The binder covered a surface of strands and loops on a UBP-type domain-containing protein, where exposed aromatic side chains lay among acidic ones, with a small helix at one edge. The structures and binding changes described here were computed, not observed in experiments.

Target sequence: MSASIQSDVPPSGTGCVECLEAGGWWVHLRRCAACGHVGCCDTSPAQHATAHFRATGHAVIQSFEPGEDWFWDFAAEQAGSGPELAPPTSRPVDQPVPGPAGAVPADWRSKIH

Starting binder sequence: QNHVNFPSPKEFLEKTIKMYKENGLDEIAEKLKAGNFDDIDFFEVRRILRIKNIGKPLSIPASPDPIKKILKRIKKQQQ

A model of the two together, with the target as the first chain:
Amino acid sequence: MSASIQSDVPPSGTGCVECLEAGGWWVHLRRCAACGHVGCCDTSPAQHATAHFRATGHAVIQSFEPGEDWFWDFAAEQAGSGPELAPPTSRPVDQPVPGPAGAVPADWRSKIH
Amino acid sequence: QNHVNFPSPKEFLEKTIKMYKENGLDEIAEKLKAGNFDDIDFFEVRRILRIKNIGKPLSIPASPDPIKKILKRIKKQQQ
Repeated sequence: MSASIQSDVPPSGTGCVECLEAGGWWVHLRRCAACGHVGCCDTSPAQHATAHFRATGHAVIQSFEPGEDWFWDFAAEQAGSGPELAPPTSRPVDQPVPGPAGAVPADWRSKIH
Repeated sequence: QNHVNFPSPKEFLEKTIKMYKENGLDEIAEKLKAGNFDDIDFFEVRRILRIKNIGKPLSIPASPDPIKKILKRIKKQQQ
């Protein structure tokens, strides 16, 4: 059964699921268009959105950053447009990135991909 | 209705160059045309695009992670 966009599934939360559990940090956030998993982008140290794709086969994400609505397909390595997904469509605008607050090292720019 | 529309790599580049020029990023747009991606600070590009487009979503990536992959593919295809 191919993974498809499930436009009625809300996001898992406001931060990267795996980073929050592990005490890690992220640069930008991506939302799985199939199941709503929120994971950290490939610039981030842990690259949890890619790990989620590898574990589930869910290839399509949307930017979870405020003011962005582009989609990415990890399998095809293409960006595009798509349907409106269930709200919220981004992390809160006042939430810092890199984030979460208090977990980001001062020299974070030297630790990204 | 629940699908993503994927422009071709050439169409993506043309749209990206147009968007950058419309937002005062002409020097960076010329670097994209020339295939010179290594010295572009995409965090700064993203910052500028977000400031100039408050209240309007950006529908083309300016974030480093997807754009680097797309531009790398485009650079290979130009040669």

The binder's N-terminal loop lay along the target's Q78 to S81, its third helix faced V27, H28 and E65, and the following loop ran beside G67 to W70. Its fourth helix covered the target's W72. Each design made replacements in the binder and was compared with the template, the best design up to that point.

## Design 1

Replacing D with E at position 65 was predicted to be neutral for binding. In the fourth helix, the aspartate had formed a salt bridge with target R30 and touched C41 and D42. The longer glutamate kept only D42 and hydrogen-bonded to T43, apparently an even trade.

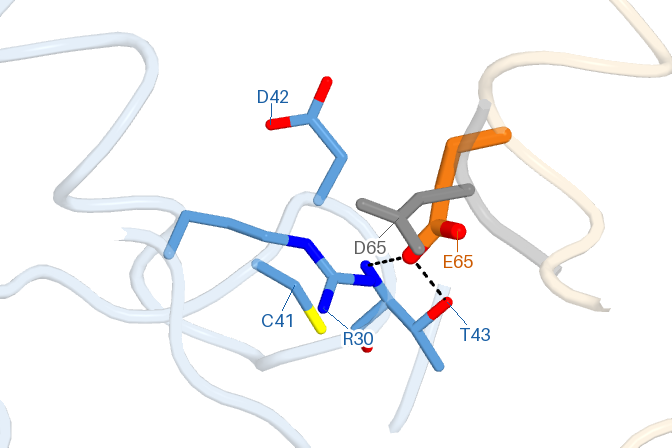
D to E at position 65 near target R30, D42 and T43, with the old side chain gray, the new one orange and target residues blue. The close-ups each come from a single predicted structure, whose polar contacts are dashed; some don't hold up in repeat predictions, and the text doesn't count them.

## Design 2

With S to H at position 63, predicted binding was on par with the template. This loop serine had only grazed the target, whereas histidine hydrogen-bonded to target H28, R30 and E68 and rested against W70. The cost of shedding water from these polar groups may have offset the new bonds.

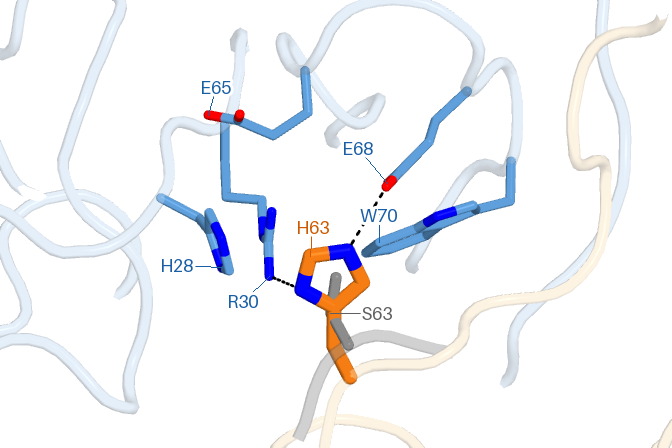
S to H at position 63, with target H28, R30, E68 and W70.

## Design 3

The design with S to E at position 59 and I to Y at position 70 was judged worse in modelled binding. Glutamate lost the serine's hydrogen bond to target D69, as did the neighboring binder backbone. Tyrosine lay against target Q78 instead of covering W72. Either replacement could have been responsible.

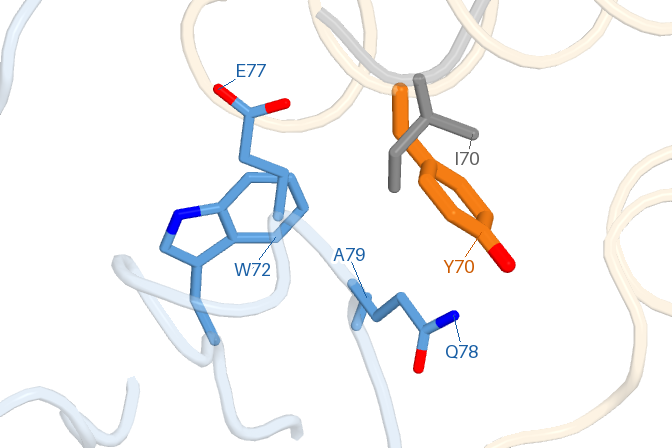
I to Y at position 70, with target W72 and Q78.

## Design 4

Given P to G at position 57, the binder was expected to roughly equal the template. Both loop residues merely brushed target G67 and D69, so the proline ring seemed to contribute little. A new salt bridge from binder R50 to target E68 brought no net gain.

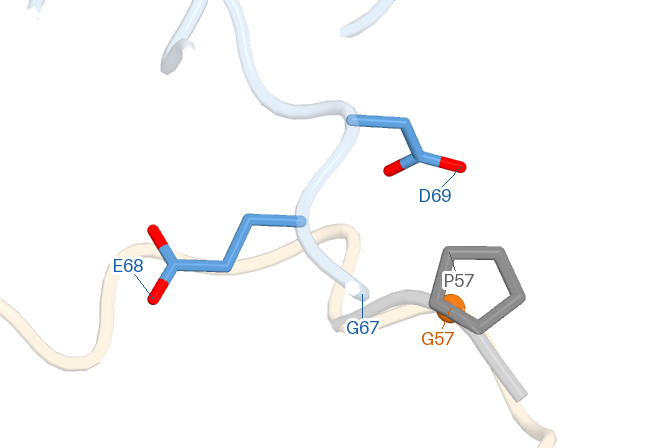
P to G at position 57, with target G67 and D69.

## Design 5

The prediction for D to N at position 65 suggested better binding. The neutral amide stayed against target D42 but gave up the C41 contact and the R30 salt bridge, which was evidently dispensable. Meanwhile binder K69 switched its salt bridge from target D42 to E77 and packed against that glutamate, which may have helped. This design became the template.

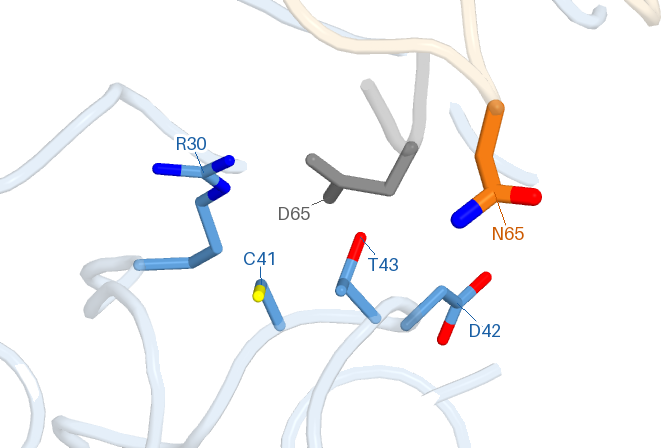
D to N at position 65, with target R30, C41 and D42.

## Design 6

With Y in place of K at position 69, the modelled binder held the target less firmly. Tyrosine still lay on target W72 and hydrogen-bonded to D42, but that probably could not make up for the lysine's salt bridge with E77.

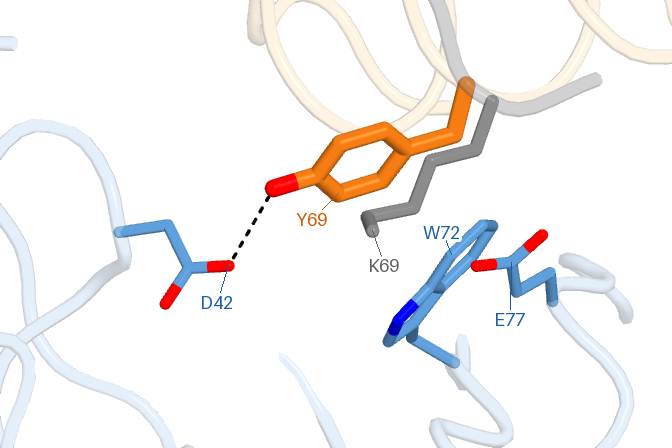
K to Y at position 69, with target D42, W72 and E77.

## Design 7

Combining I to H at position 70 with R to E at position 73 was predicted to be strongly unfavorable. In the fourth helix, histidine kept the contact with target W72 and added Q78. Glutamate lost the arginine's hydrogen bond to the backbone of target E77 and brought negative charge toward an acidic patch. That was a plausible cause, although neither replacement was tested alone.

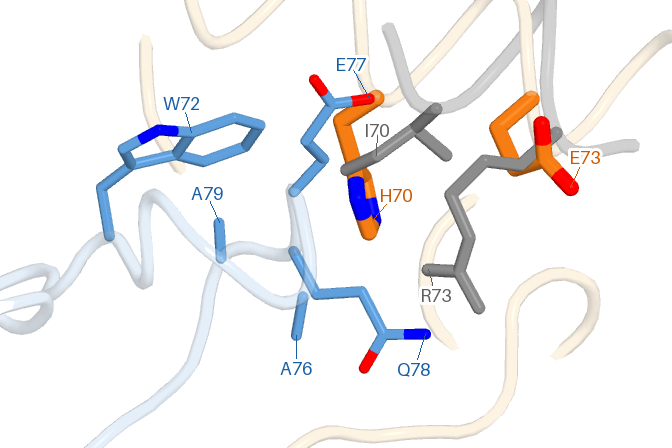
I to H at position 70 and R to E at position 73, with target W72, E77 and Q78.

## Design 8

After K to E at position 69, binding was computed to be looser than the template's. Contact with target W72 survived, but the salt bridge with E77 gave way to like charges side by side. Together with the tyrosine result, this suggested that the position favored a positive charge.

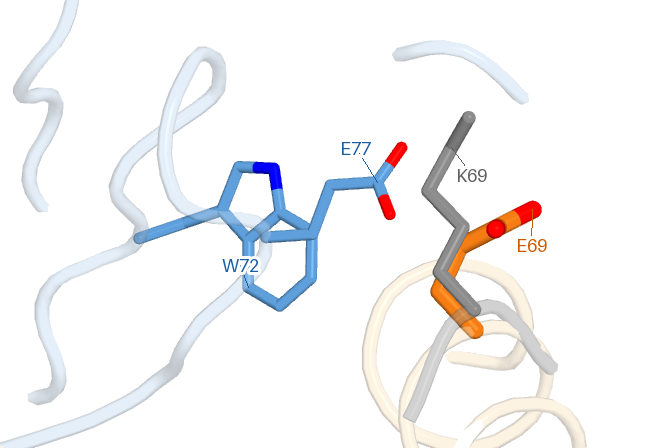
K to E at position 69, with target W72 and E77.

## Design 9

Q to Y at position 1, together with K to S at position 56, was judged worse in predicted binding. Position 1 made no lasting contact in either form, and position 56 only skimmed target G67, so their own contacts did not explain the result. Binder V4, however, slipped away from target F71, G80 and S81.

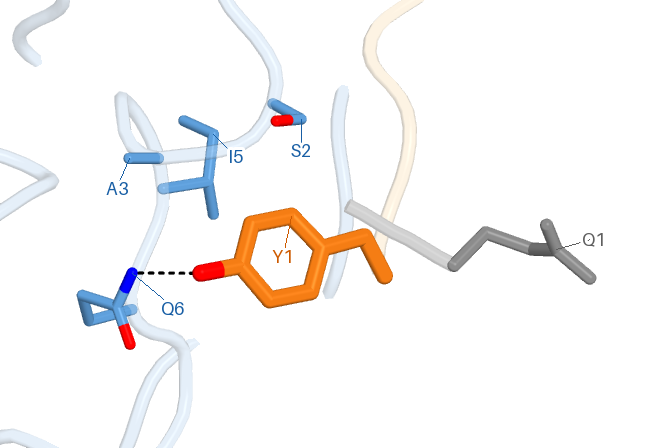
Q to Y at position 1, with target S2, A3, I5 and Q6 and the old binder laid onto the new pose.

## Design 10

Given V to K at position 4 and I to E at position 70, the binder was expected to fall far short of the template. Valine had nestled among target I5, F71, G80 and S81, and isoleucine had covered W72. Putting charges at both nonpolar contacts was probably costly, but the new complex could not be modelled reliably enough to read its contacts.

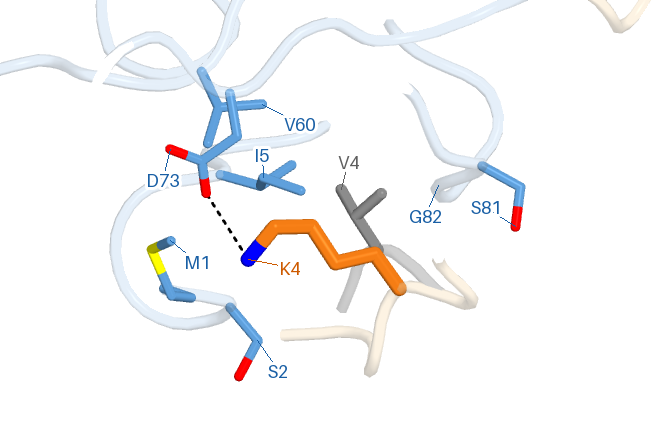
V to K at position 4, with target I5, V60, D73 and S81.

## Design 11

Calculations for S to V at position 59 with P to L at position 64 suggested much poorer binding. Valine had no hydroxyl to keep the hydrogen bond to target D69. Leucine, like proline, hardly reached the target, though removing proline may have altered the start of the fourth helix. Binder K69 also stopped packing against target E77.

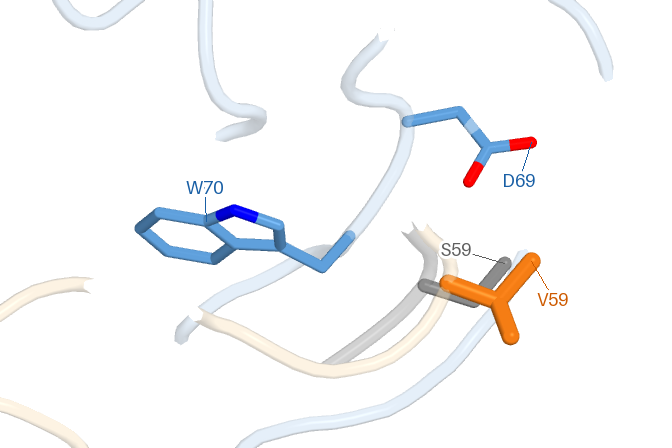
S to V at position 59, with target D69 and W70.

## Design 12

With D to A at position 41 and K to R at position 69, the modelled binder held the target far less firmly. Alanine lost the loop aspartate's glancing contact with target R109, and nearby binder F43 left I112. Arginine kept the target W72 contact and E77 salt bridge, though it no longer packed against E77. These modest shifts did not readily explain so large a drop.

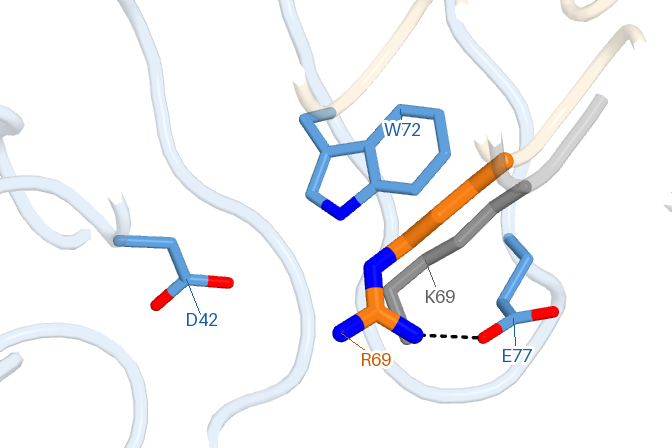
K to R at position 69, with target D42, W72 and E77.

## Design 13

The pairing of L to P at position 58 and R to L at position 73 was predicted to be very unfavorable. Position 58 had made backbone hydrogen bonds with target G67 and D69, and these vanished with proline, which lacks a backbone NH. Leucine at 73 could not replace the arginine's hydrogen bond to the target E77 backbone. Both losses may have mattered.

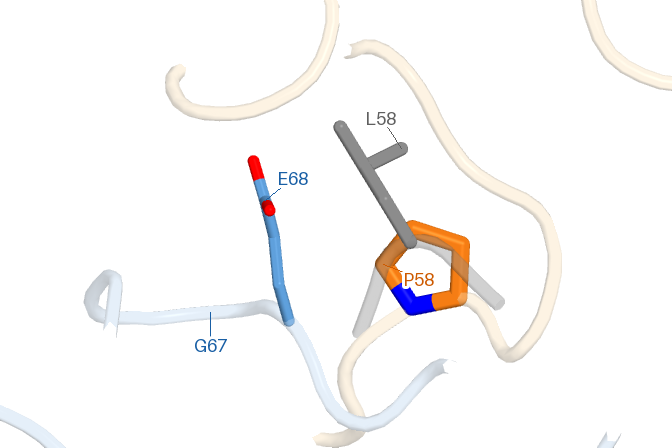
L to P at position 58, with target G67 and E68.

## Design 14

F to T at position 43 left predicted binding looser than the template's. From the third helix, the phenylalanine ring had reached a hydrophobic patch formed by target V27, W108 and I112. Threonine made no stable contact and was presumably too short to cover it.

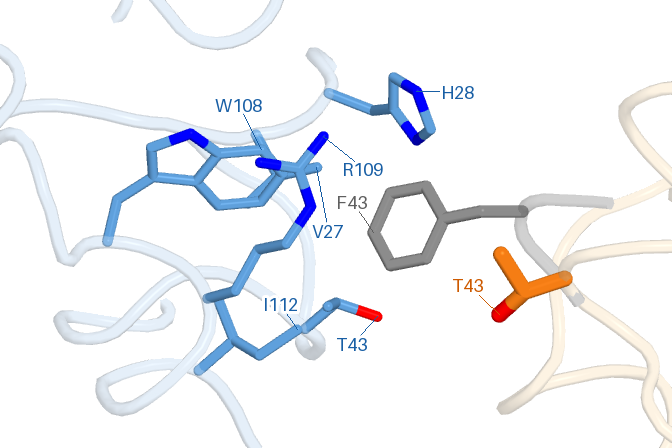
F to T at position 43, with target V27, W108 and I112.

## Design 15

The design with F to W at position 6 and K to R at position 69 was judged better in computed binding. Tryptophan kept the phenylalanine's contacts with target D73 and Q78 to G80, and its larger ring also reached V60, F71 and W72. Arginine preserved the lysine's contacts with target W72 and E77. The broader packing was the likelier source of the gain, though it was never isolated. Both replacements entered the template.

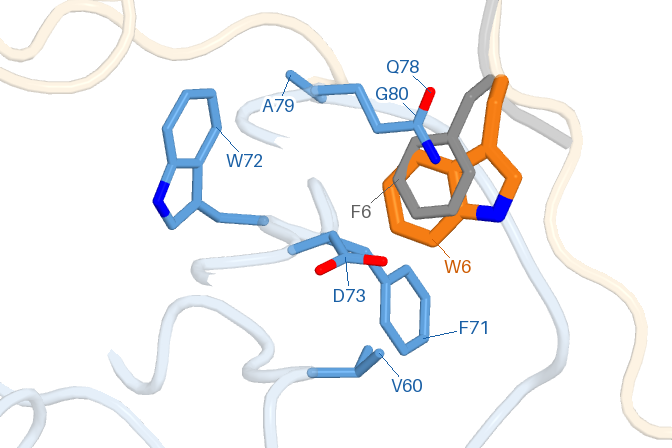
F to W at position 6, with target V60, F71, W72, D73 and Q78 to G80.

## Design 16

Given I to E at position 51 and N to E at position 65, the binder was expected to about match the template. Position 51, in the third helix, stayed clear of the target. Glutamate at 65 restored the salt bridge with target R30, without net benefit. At the N-terminus, binder H3 gained contact with target D73 while N2 let go of I5 and S7.

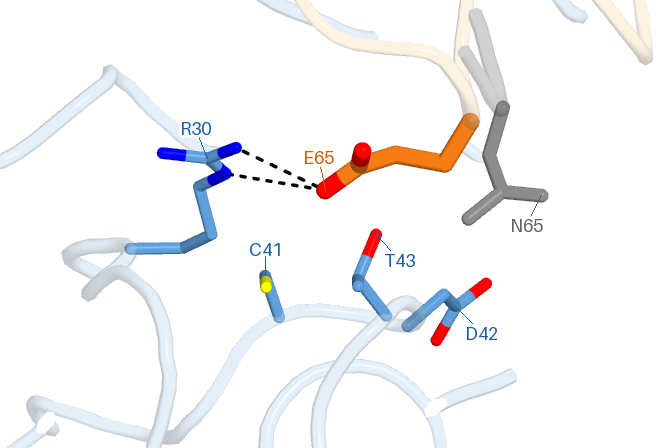
N to E at position 65, with target R30 and D42.

## Design 17

Modelling R to H at position 46 suggested far poorer binding. This third-helix arginine had rested on target H28 and formed salt bridges with E65 and E68. Histidine, shorter and mostly uncharged, hydrogen-bonded to E68 but lost the other partners. The acidic pair appeared to need both reach and positive charge.

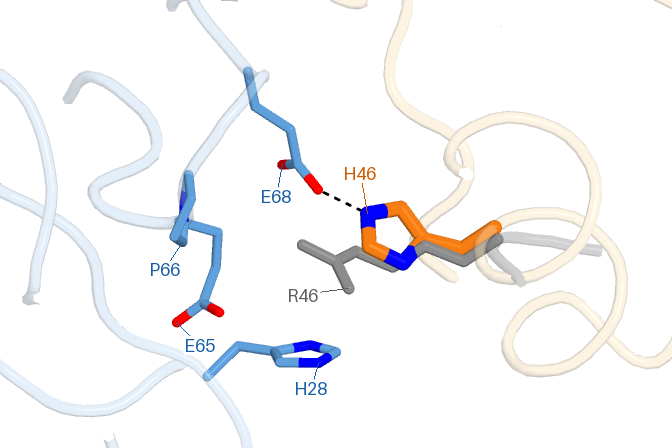
R to H at position 46, with target H28, E65 and E68.

## Design 18

With L to K at position 58 and N to D at position 65, the binder was predicted to hold the target much less firmly. Lysine kept the backbone hydrogen bond with target D69 but lost that with G67, and binder P61 left target A79, hinting at a displaced loop. Aspartate regained the salt bridge with target R30 but reversed an earlier favorable replacement, so both may have contributed.

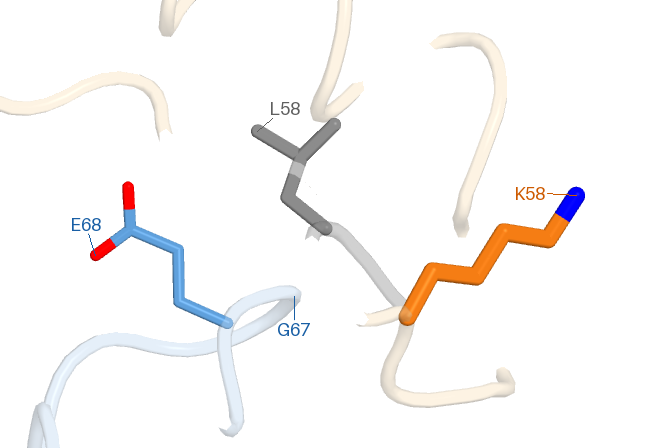
L to K at position 58, with target G67 and E68.

## The final design

Design 15 was the best overall, carrying F to W at position 6, D to N at position 65 and K to R at position 69. Its interface was modelled with confidence, and its predicted binding was far better than the starting binder's.

Final binder sequence: QNHVNWPSPKEFLEKTIKMYKENGLDEIAEKLKAGNFDDIDFFEVRRILRIKNIGKPLSIPASPNPIKRILKRIKKQQQ

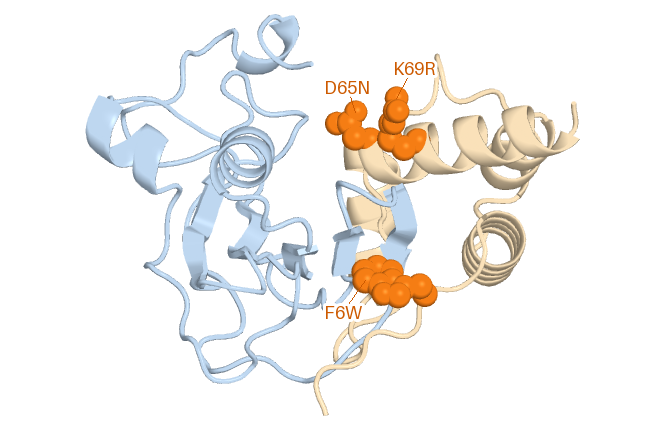
The final complex, with the target pale blue, the binder pale orange and side chains that differ from the start as orange spheres.

The predictions favored a large aromatic at binder position 43 against target V27, W108 and I112, and a long positive side chain at 46 for target E65 and E68. They also favored positive charge at binder position 69, lying over target W72 and pairing with E77. At binder position 65, neutral asparagine did at least as well as either acid.

Other preferences rested on paired replacements and were less certain. On the binder, these were tryptophan at 6 against the target's strands, nonpolar residues at 4 and 70, arginine at 73, and leucine and serine at 58 and 59 to maintain hydrogen bonds along the target's G67 to D69 loop. The predictions argued against placing acids near target E77, shrinking the hydrophobic anchors or disturbing that backbone pairing, and extra polar contacts alone did not reliably help.